# Fitting a minibinder to a DUF6314 protein

How can a binder cover exposed nonpolar side chains while accommodating the charged groups beside them? This site on a DUF6314 domain-containing protein from Rhodobacterales mixes both across its strands and loops.

Target sequence: MTARNINAFAGGWRISRVITDRRAGTMGRFDGRADLRADPAGGLIWEETGQLRLGDGPVLSATRRYLWQGQGARITVLFEDGRYFHDFDPSGAGAQAHHDCPPDVYDVVYDFADWPRWRCTWEVRGPRKDYRMESLHQPG

Starting 66-residue minibinder: MTEVEKEAEIVAKAMVEIKHRILAKGYTIIFDFSGNKKFNPKQNKELARIVKKILKEKYKEEIIVI

Predicted structure:
Amino acid sequence: MTARNINAFAGGWRISRVITDRRAGTMGRFDGRADLRADPAGGLIWEETGQLRLGDGPVLSATRRYLWQGQGARITVLFEDGRYFHDFDPSGAGAQAHHDCPPDVYDVVYDFADWPRWRCTWEVRGPRKDYRMESLHQPG
Amino acid sequence: MTEVEKEAEIVAKAMVEIKHRILAKGYTIIFDFSGNKKFNPKQNKELARIVKKILKEKYKEEIIVI
């Protein structure tokens, strides 16, 4: 395989995630799994399930979903309701993307240098938000 | 206030904070209390009911609780 595409992400992933909430001065962790699987309606569904704790708060079971679509060489990520979130080129050592959701700004960096282990780092800023979310994905 | 009611206040607040801080707007967070080990199954059912009520009435939030 000469170029990584959306199919390389299919299947199961273990996720370790650290959330640095600069506005609240707290840290969070999510540990869980993701699965990227075919959607009967077309495209693929990315679904995360795991345990999340923010600071010294309660441990919560949490799930979230995105839709993934291949568009040429790129992957487009949509919110579950179909609205555009961001897109990126999966084929190289990394990628960057930007999403404006006024008043908030979202920046993501993907790191594929240690494939099949890969990282995704979100920086989010807004009137009520200032956090960094770092995720490590491993096959399994 | 019962232990379940106290926990429900803590959990509801945490869920609202998570929603507002983690990839806000336009994605769905689903919280599932069925695996919670702090309480027995009857208490977890009551916890989920109270959390749903607090989220809707106090915070005006549409967070899915199972």

All structures and outcomes here are computed, and none is experimentally confirmed. Each trial modifies the reference, the best design so far. Replaced residues belong to the binder, and the partners they contact belong to the target.

## Gly26 to Pro, Phe31 to Ile

Problem: Loop residue Gly26 grazes target Phe79, and strand residue Phe31 rests against Leu60. How do proline and isoleucine fare?

Solution: The variant ranks worse and has no reliable pose. Proline may restrict the loop, though neither replacement is isolated.

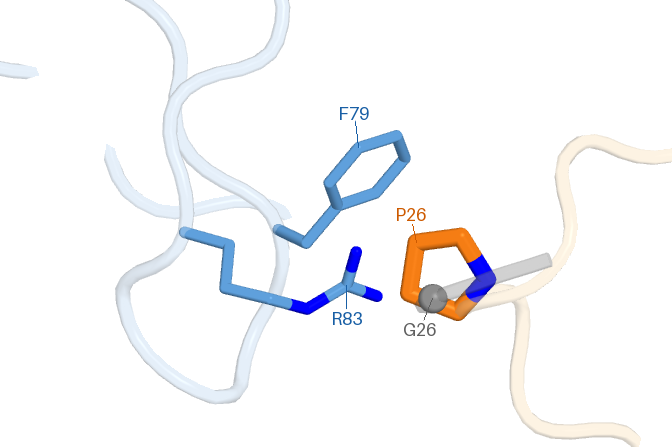
Gly26 to Pro, overlaid on the reference pose near target Phe79 and Arg83, with old in gray, new in orange and target in blue. Only one of the repeated predictions is pictured each time, with dashes for its possible hydrogen bonds; the description keeps to bonds found in a majority of the models.

## Leu23 to Lys, Gly26 to Pro

Problem: Loop residue Leu23 lacks a steady partner, while Gly26 brushes Phe79. What do lysine and proline bring?

Solution: A predicted loss, with placement uncertain. The recurrence adds suspicion of proline.

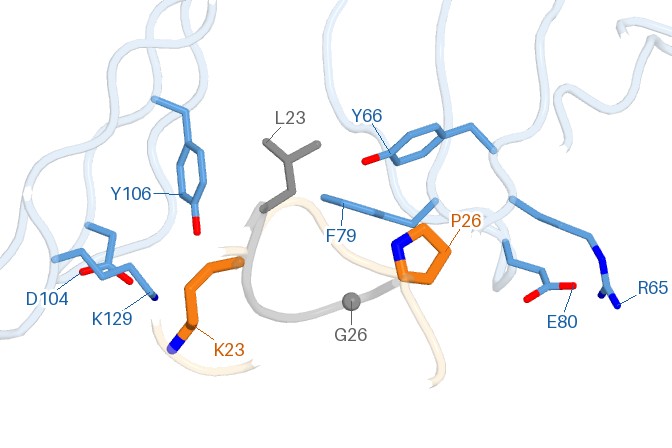
Leu23 to Lys and Gly26 to Pro on the reference pose, near target Phe79 and Lys129.

## Glu7 to Val, Ala24 to Lys

Problem: Helix residue Glu7 skims Pro58, and loop residue Ala24 skims Tyr106 and Lys129. What follows from valine and lysine?

Solution: Predicted binding is weaker, without a dependable pose. The new lysine might crowd or repel target Lys129.

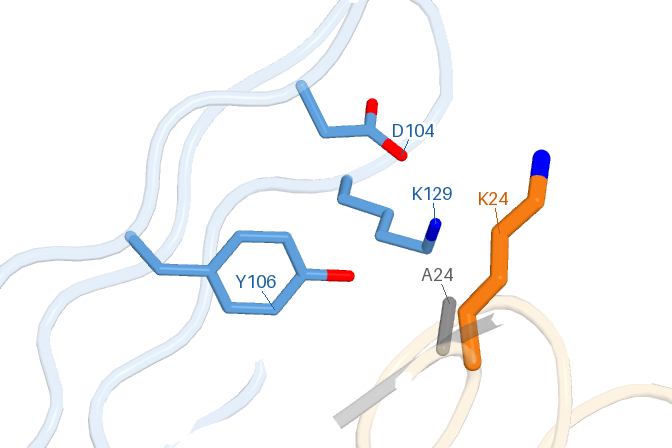
Ala24 to Lys on the reference pose, near target Asp104, Tyr106 and Lys129.

## Arg21 to Leu, Gly26 to Asp

Problem: Helix residue Arg21 forms a salt bridge with target Asp21, and Gly26 grazes Phe79. How do leucine and aspartate compare?

Solution: The ranking hardly moves. Leu21 contacts target Asp21, Leu54 and Tyr131, keeping a backbone hydrogen bond to Tyr131, while Asp26 makes only glancing contacts. Packing may offset the lost bridge.

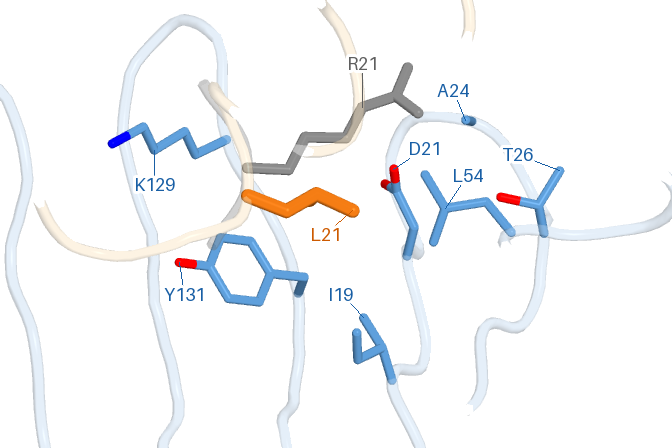
Arg21 to Leu near target Asp21, Leu54 and Tyr131.

## Leu23 to Gly, Gly26 to Lys

Problem: Leu23 has no lasting contact, and Gly26 just reaches Phe79. What if they become glycine and lysine?

Solution: The pair is expected to reduce affinity. No trustworthy pose emerges to explain why.

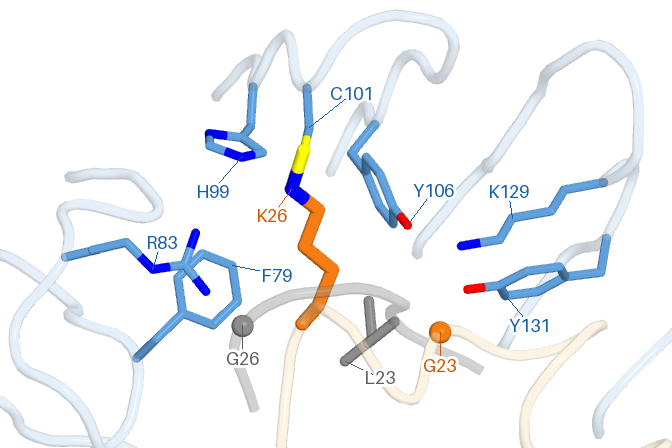
Leu23 to Gly and Gly26 to Lys near target Phe79, Arg83 and Lys129.

## Leu23 to Tyr, Lys25 to Trp

Problem: Leu23 is unengaged, while loop residue Lys25 lies against Cys101. What do two aromatic replacements do?

Solution: Predicted binding stays similar, although the pose shifts. Tyr23 remains unengaged, while Trp25 meets Ile19, Leu52, Leu54, Tyr131 and Met133 and hydrogen-bonds to Asp21. Lost helix contacts with target Pro58 and Leu52 may cancel these additions.

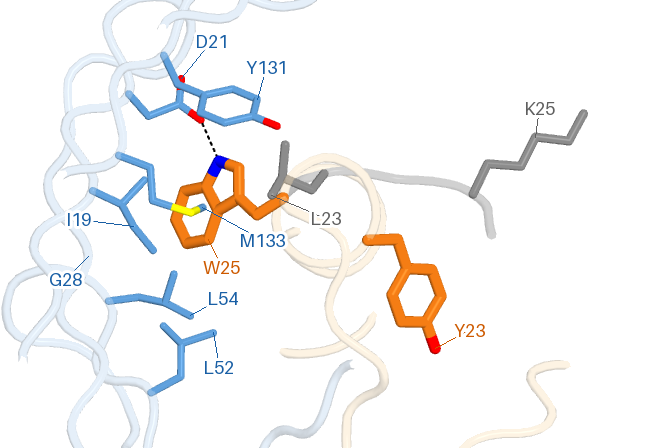
Lys25 to Trp and Leu23 to Tyr in the new pose, near target Ile19 and Tyr131.

## Ala14 to Leu

Problem: Helix residue Ala14 sits against Pro58. How does leucine fare there?

Solution: It ranks worse, with no reliable placement. This close approach probably leaves little room.

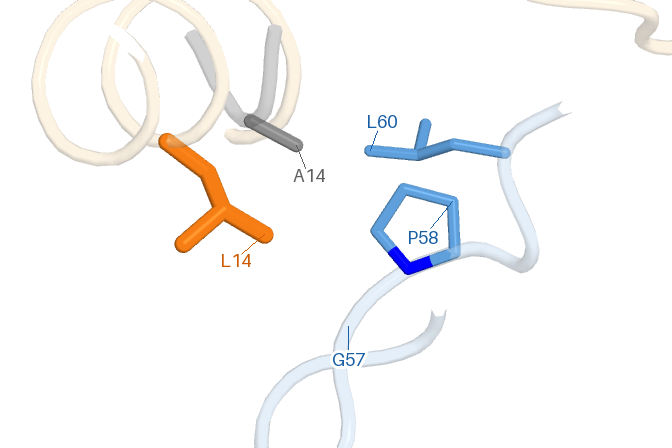
Ala14 to Leu near target Gly57, Pro58 and Leu60.

## Glu7 to Val, Ala14 to Met

Problem: Glu7 grazes Pro58, and Ala14 rests on it. What about valine and a flexible methionine?

Solution: The result is a predicted loss and an uncertain pose. Crowding at binder position 14 is again plausible, but Val7 may contribute.

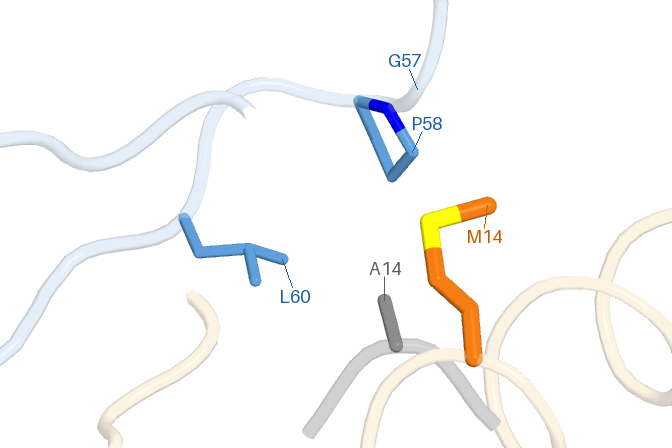
Ala14 to Met near target Gly57, Pro58 and Leu60.

## Leu23 to Arg, Phe31 to Thr

Problem: Leu23 lacks a partner, and Phe31 covers Leu60. How do arginine and threonine compare?

Solution: They rank about level with the reference. Neither holds a steady contact, but binder Tyr27 gains Met133, perhaps compensating.

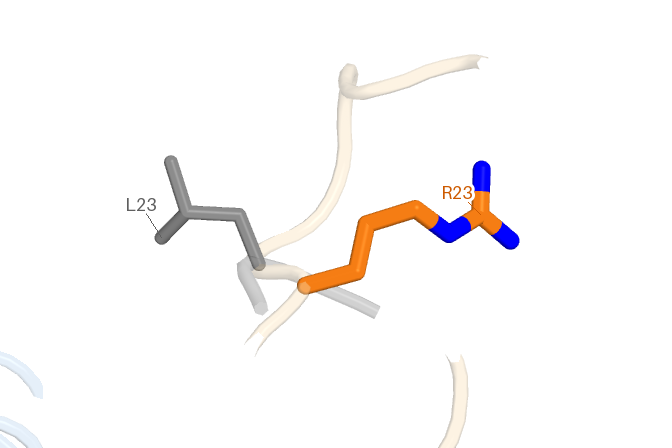
Leu23 to Arg in the new pose, with no target residue close enough to draw.

## Ile30 to Ala, Phe31 to Val

Problem: Strand residue Ile30 skims Ser61, Ala62 and Thr63, while Phe31 meets Leu60. What happens when both shrink?

Solution: Predicted affinity is essentially unchanged. Ala30 pairs its backbone with Ser61 and Val31 still reaches Leu60, apparently enough in this background.

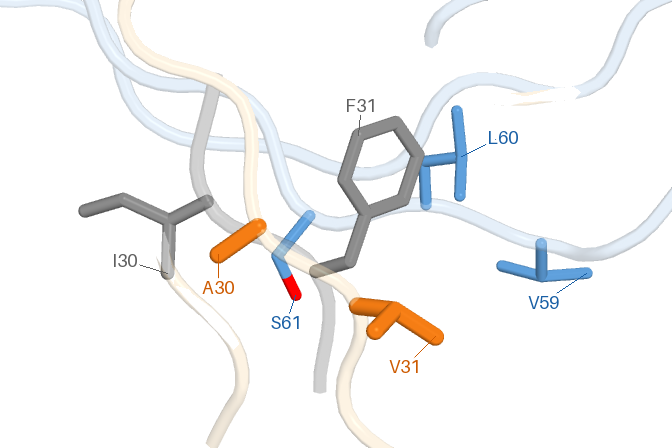
Ile30 to Ala and Phe31 to Val in the new pose, near target Leu60 and Ser61.

## Asn36 to Tyr

Problem: Loop residue Asn36 makes no consistent contact. Does tyrosine change anything?

Solution: It brings a large predicted gain and enters the reference. Tyr36 only brushes Pro58, Val59 and Leu60. Elsewhere, binder Ala24 settles against Phe79 and Tyr106, and Leu23 gains a backbone hydrogen bond to Lys129. The ring may steady the whole pose, since its own contacts hardly explain the effect.

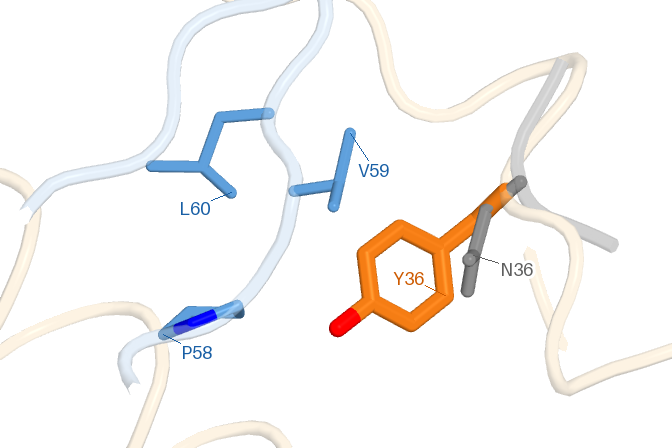
Asn36 to Tyr near target Pro58, Val59 and Leu60.

## Gly26 to Asn, Phe31 to Val

Problem: Gly26 now grazes Asp81, and Phe31 covers Leu60 and Ala62. How do asparagine and valine fare?

Solution: Predicted binding is far weaker, with no dependable pose. Val31 is tolerated earlier, so Asn26 or the changed background may be responsible.

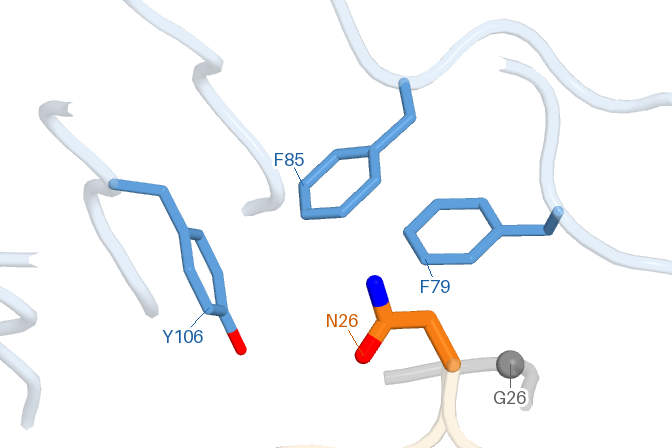
Gly26 to Asn on the reference pose, near target Phe79, Phe85 and Tyr106.

## Ile22 to Leu, Phe33 to Leu

Problem: Helix residue Ile22 contacts Ile19, Leu54 and Tyr131, while loop residue Phe33 meets Leu60. What do two leucines do?

Solution: They are expected to enhance affinity, and both carry forward. Leu22 adds Met133, while Leu33 loosens from Leu60. Binder Tyr36 settles onto Pro58, and Ala24 gains a backbone hydrogen bond to Tyr106. Leucine's branching may fit position 22 better, but neither replacement is tested alone.

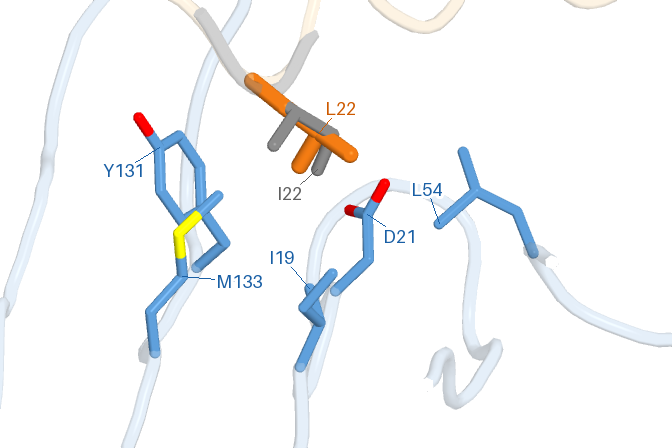
Ile22 to Leu near target Ile19, Leu54, Tyr131 and Met133.

## His20 to Gln, Phe31 to Ser

Problem: Helix residue His20 brushes Lys129, and Phe31 covers Leu60 and Ala62. What follows from glutamine and serine?

Solution: The variant ranks far worse. Gln20 only skims Arg128 and Lys129, and Ser31 skims Ser61. Binder Tyr27 and Ile29 also lose contacts, suggesting that Phe31 supports neighboring packing in this reference.

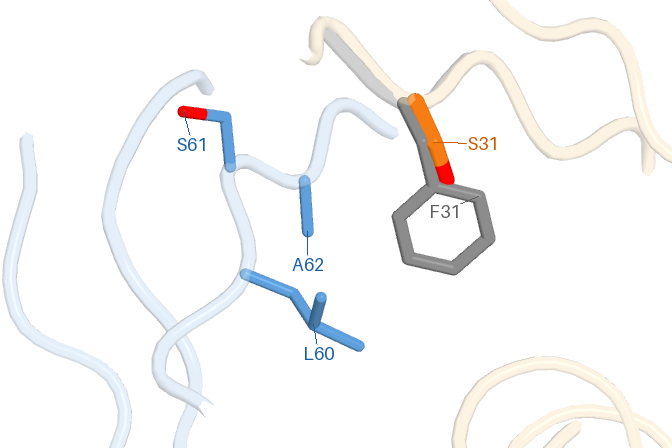
Phe31 to Ser near target Leu60, Ser61 and Ala62.

## Ile18 to Lys, Leu22 to Phe

Problem: Helix residue Ile18 rests on Leu52 and Leu54, and Leu22 on Ile19, Leu54, Tyr131 and Met133. How do lysine and phenylalanine compare?

Solution: A large predicted loss follows, leaving placement uncertain. Burying a charge or overfilling this nonpolar patch could explain it.

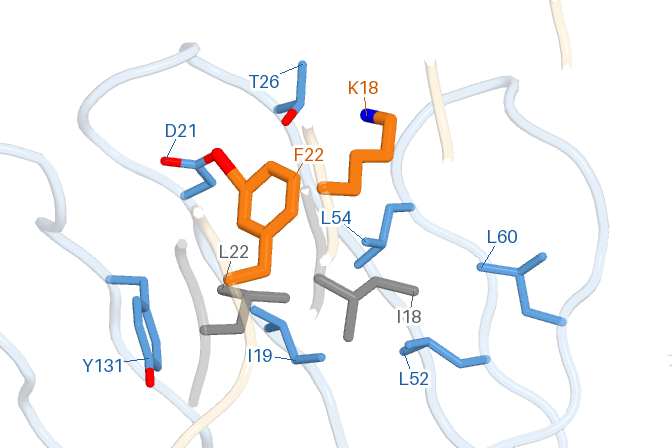
Ile18 to Lys and Leu22 to Phe near target Leu52, Leu54 and Tyr131.

## Arg21 to Leu, Tyr27 to Glu

Problem: Arg21 bridges to target Asp21. Loop residue Tyr27 hydrogen-bonds to Arg64 and contacts Tyr66 and Phe79. What do leucine and glutamate bring?

Solution: Predicted binding is stronger, and both join the reference. Leu21 lies against Asp21, Leu54 and Tyr131, with a backbone hydrogen bond to Lys129. Glu27 keeps the aromatic contacts, forms a salt bridge with Arg64 and hydrogen-bonds to Tyr66. Better packing and polar pairing may both contribute.

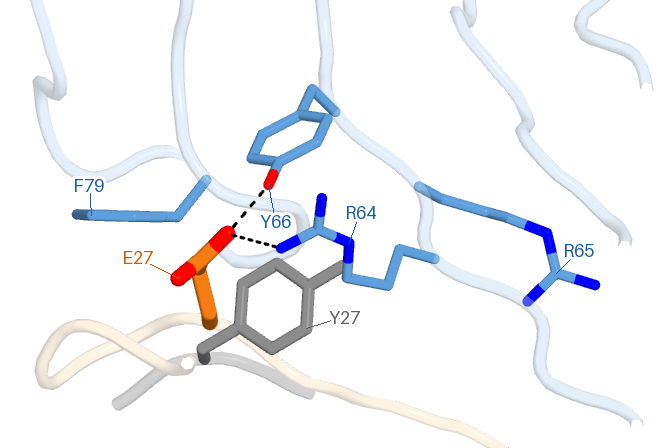
Tyr27 to Glu near target Arg64, Tyr66 and Phe79.

## Glu27 to Gln

Problem: Glu27 engages Arg64, Tyr66 and Phe79. What happens when glutamine removes its charge?

Solution: The ranking is about the same, so Glu27 stays. Gln27 loses the salt bridge but keeps the Tyr66 hydrogen bond and aromatic contacts, suggesting that the charge is dispensable.

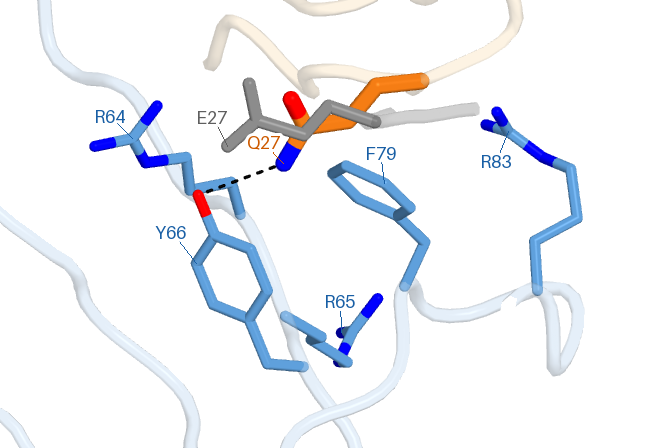
Glu27 to Gln near target Arg64, Tyr66 and Phe79.

## What the predictions favor

The best design ranks far better than the start and carries Arg21 to Leu, Ile22 to Leu, Tyr27 to Glu, Phe33 to Leu and Asn36 to Tyr.

Final sequence: MTEVEKEAEIVAKAMVEIKHLLLAKGETIIFDLSGYKKFNPKQNKELARIVKKILKEKYKEEIIVI

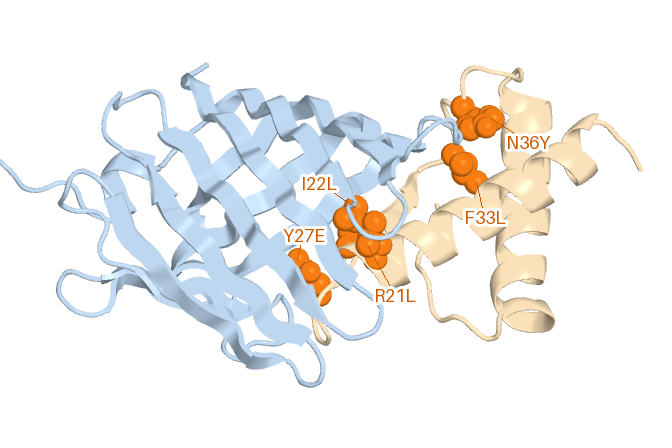
The final complex, with target pale blue, binder pale orange and changed side chains as orange spheres.

On the binder's helix, the predictions favor a small Ala14 against target Pro58, and aliphatic residues at 18, 21 and 22 over target Ile19, Leu52, Leu54 and Tyr131. In the following loop, they favor a compact Ala24, and glutamate or glutamine at 27 to hydrogen-bond with target Tyr66.

Binder Ile30 and Asp32 pair their backbones with target Thr63 and Ser61, while Phe31 covers target Leu60 and Ala62. Tyrosine at 36, beside target Pro58, gives the clearest single predicted gain.

The predictions argue against bulk at binder position 14. Less certainly, because the replacements come in pairs, they also disfavor lysine at 18 or 24, phenylalanine at 22, proline at 26, and shrinking Phe31 once Tyr36 is present.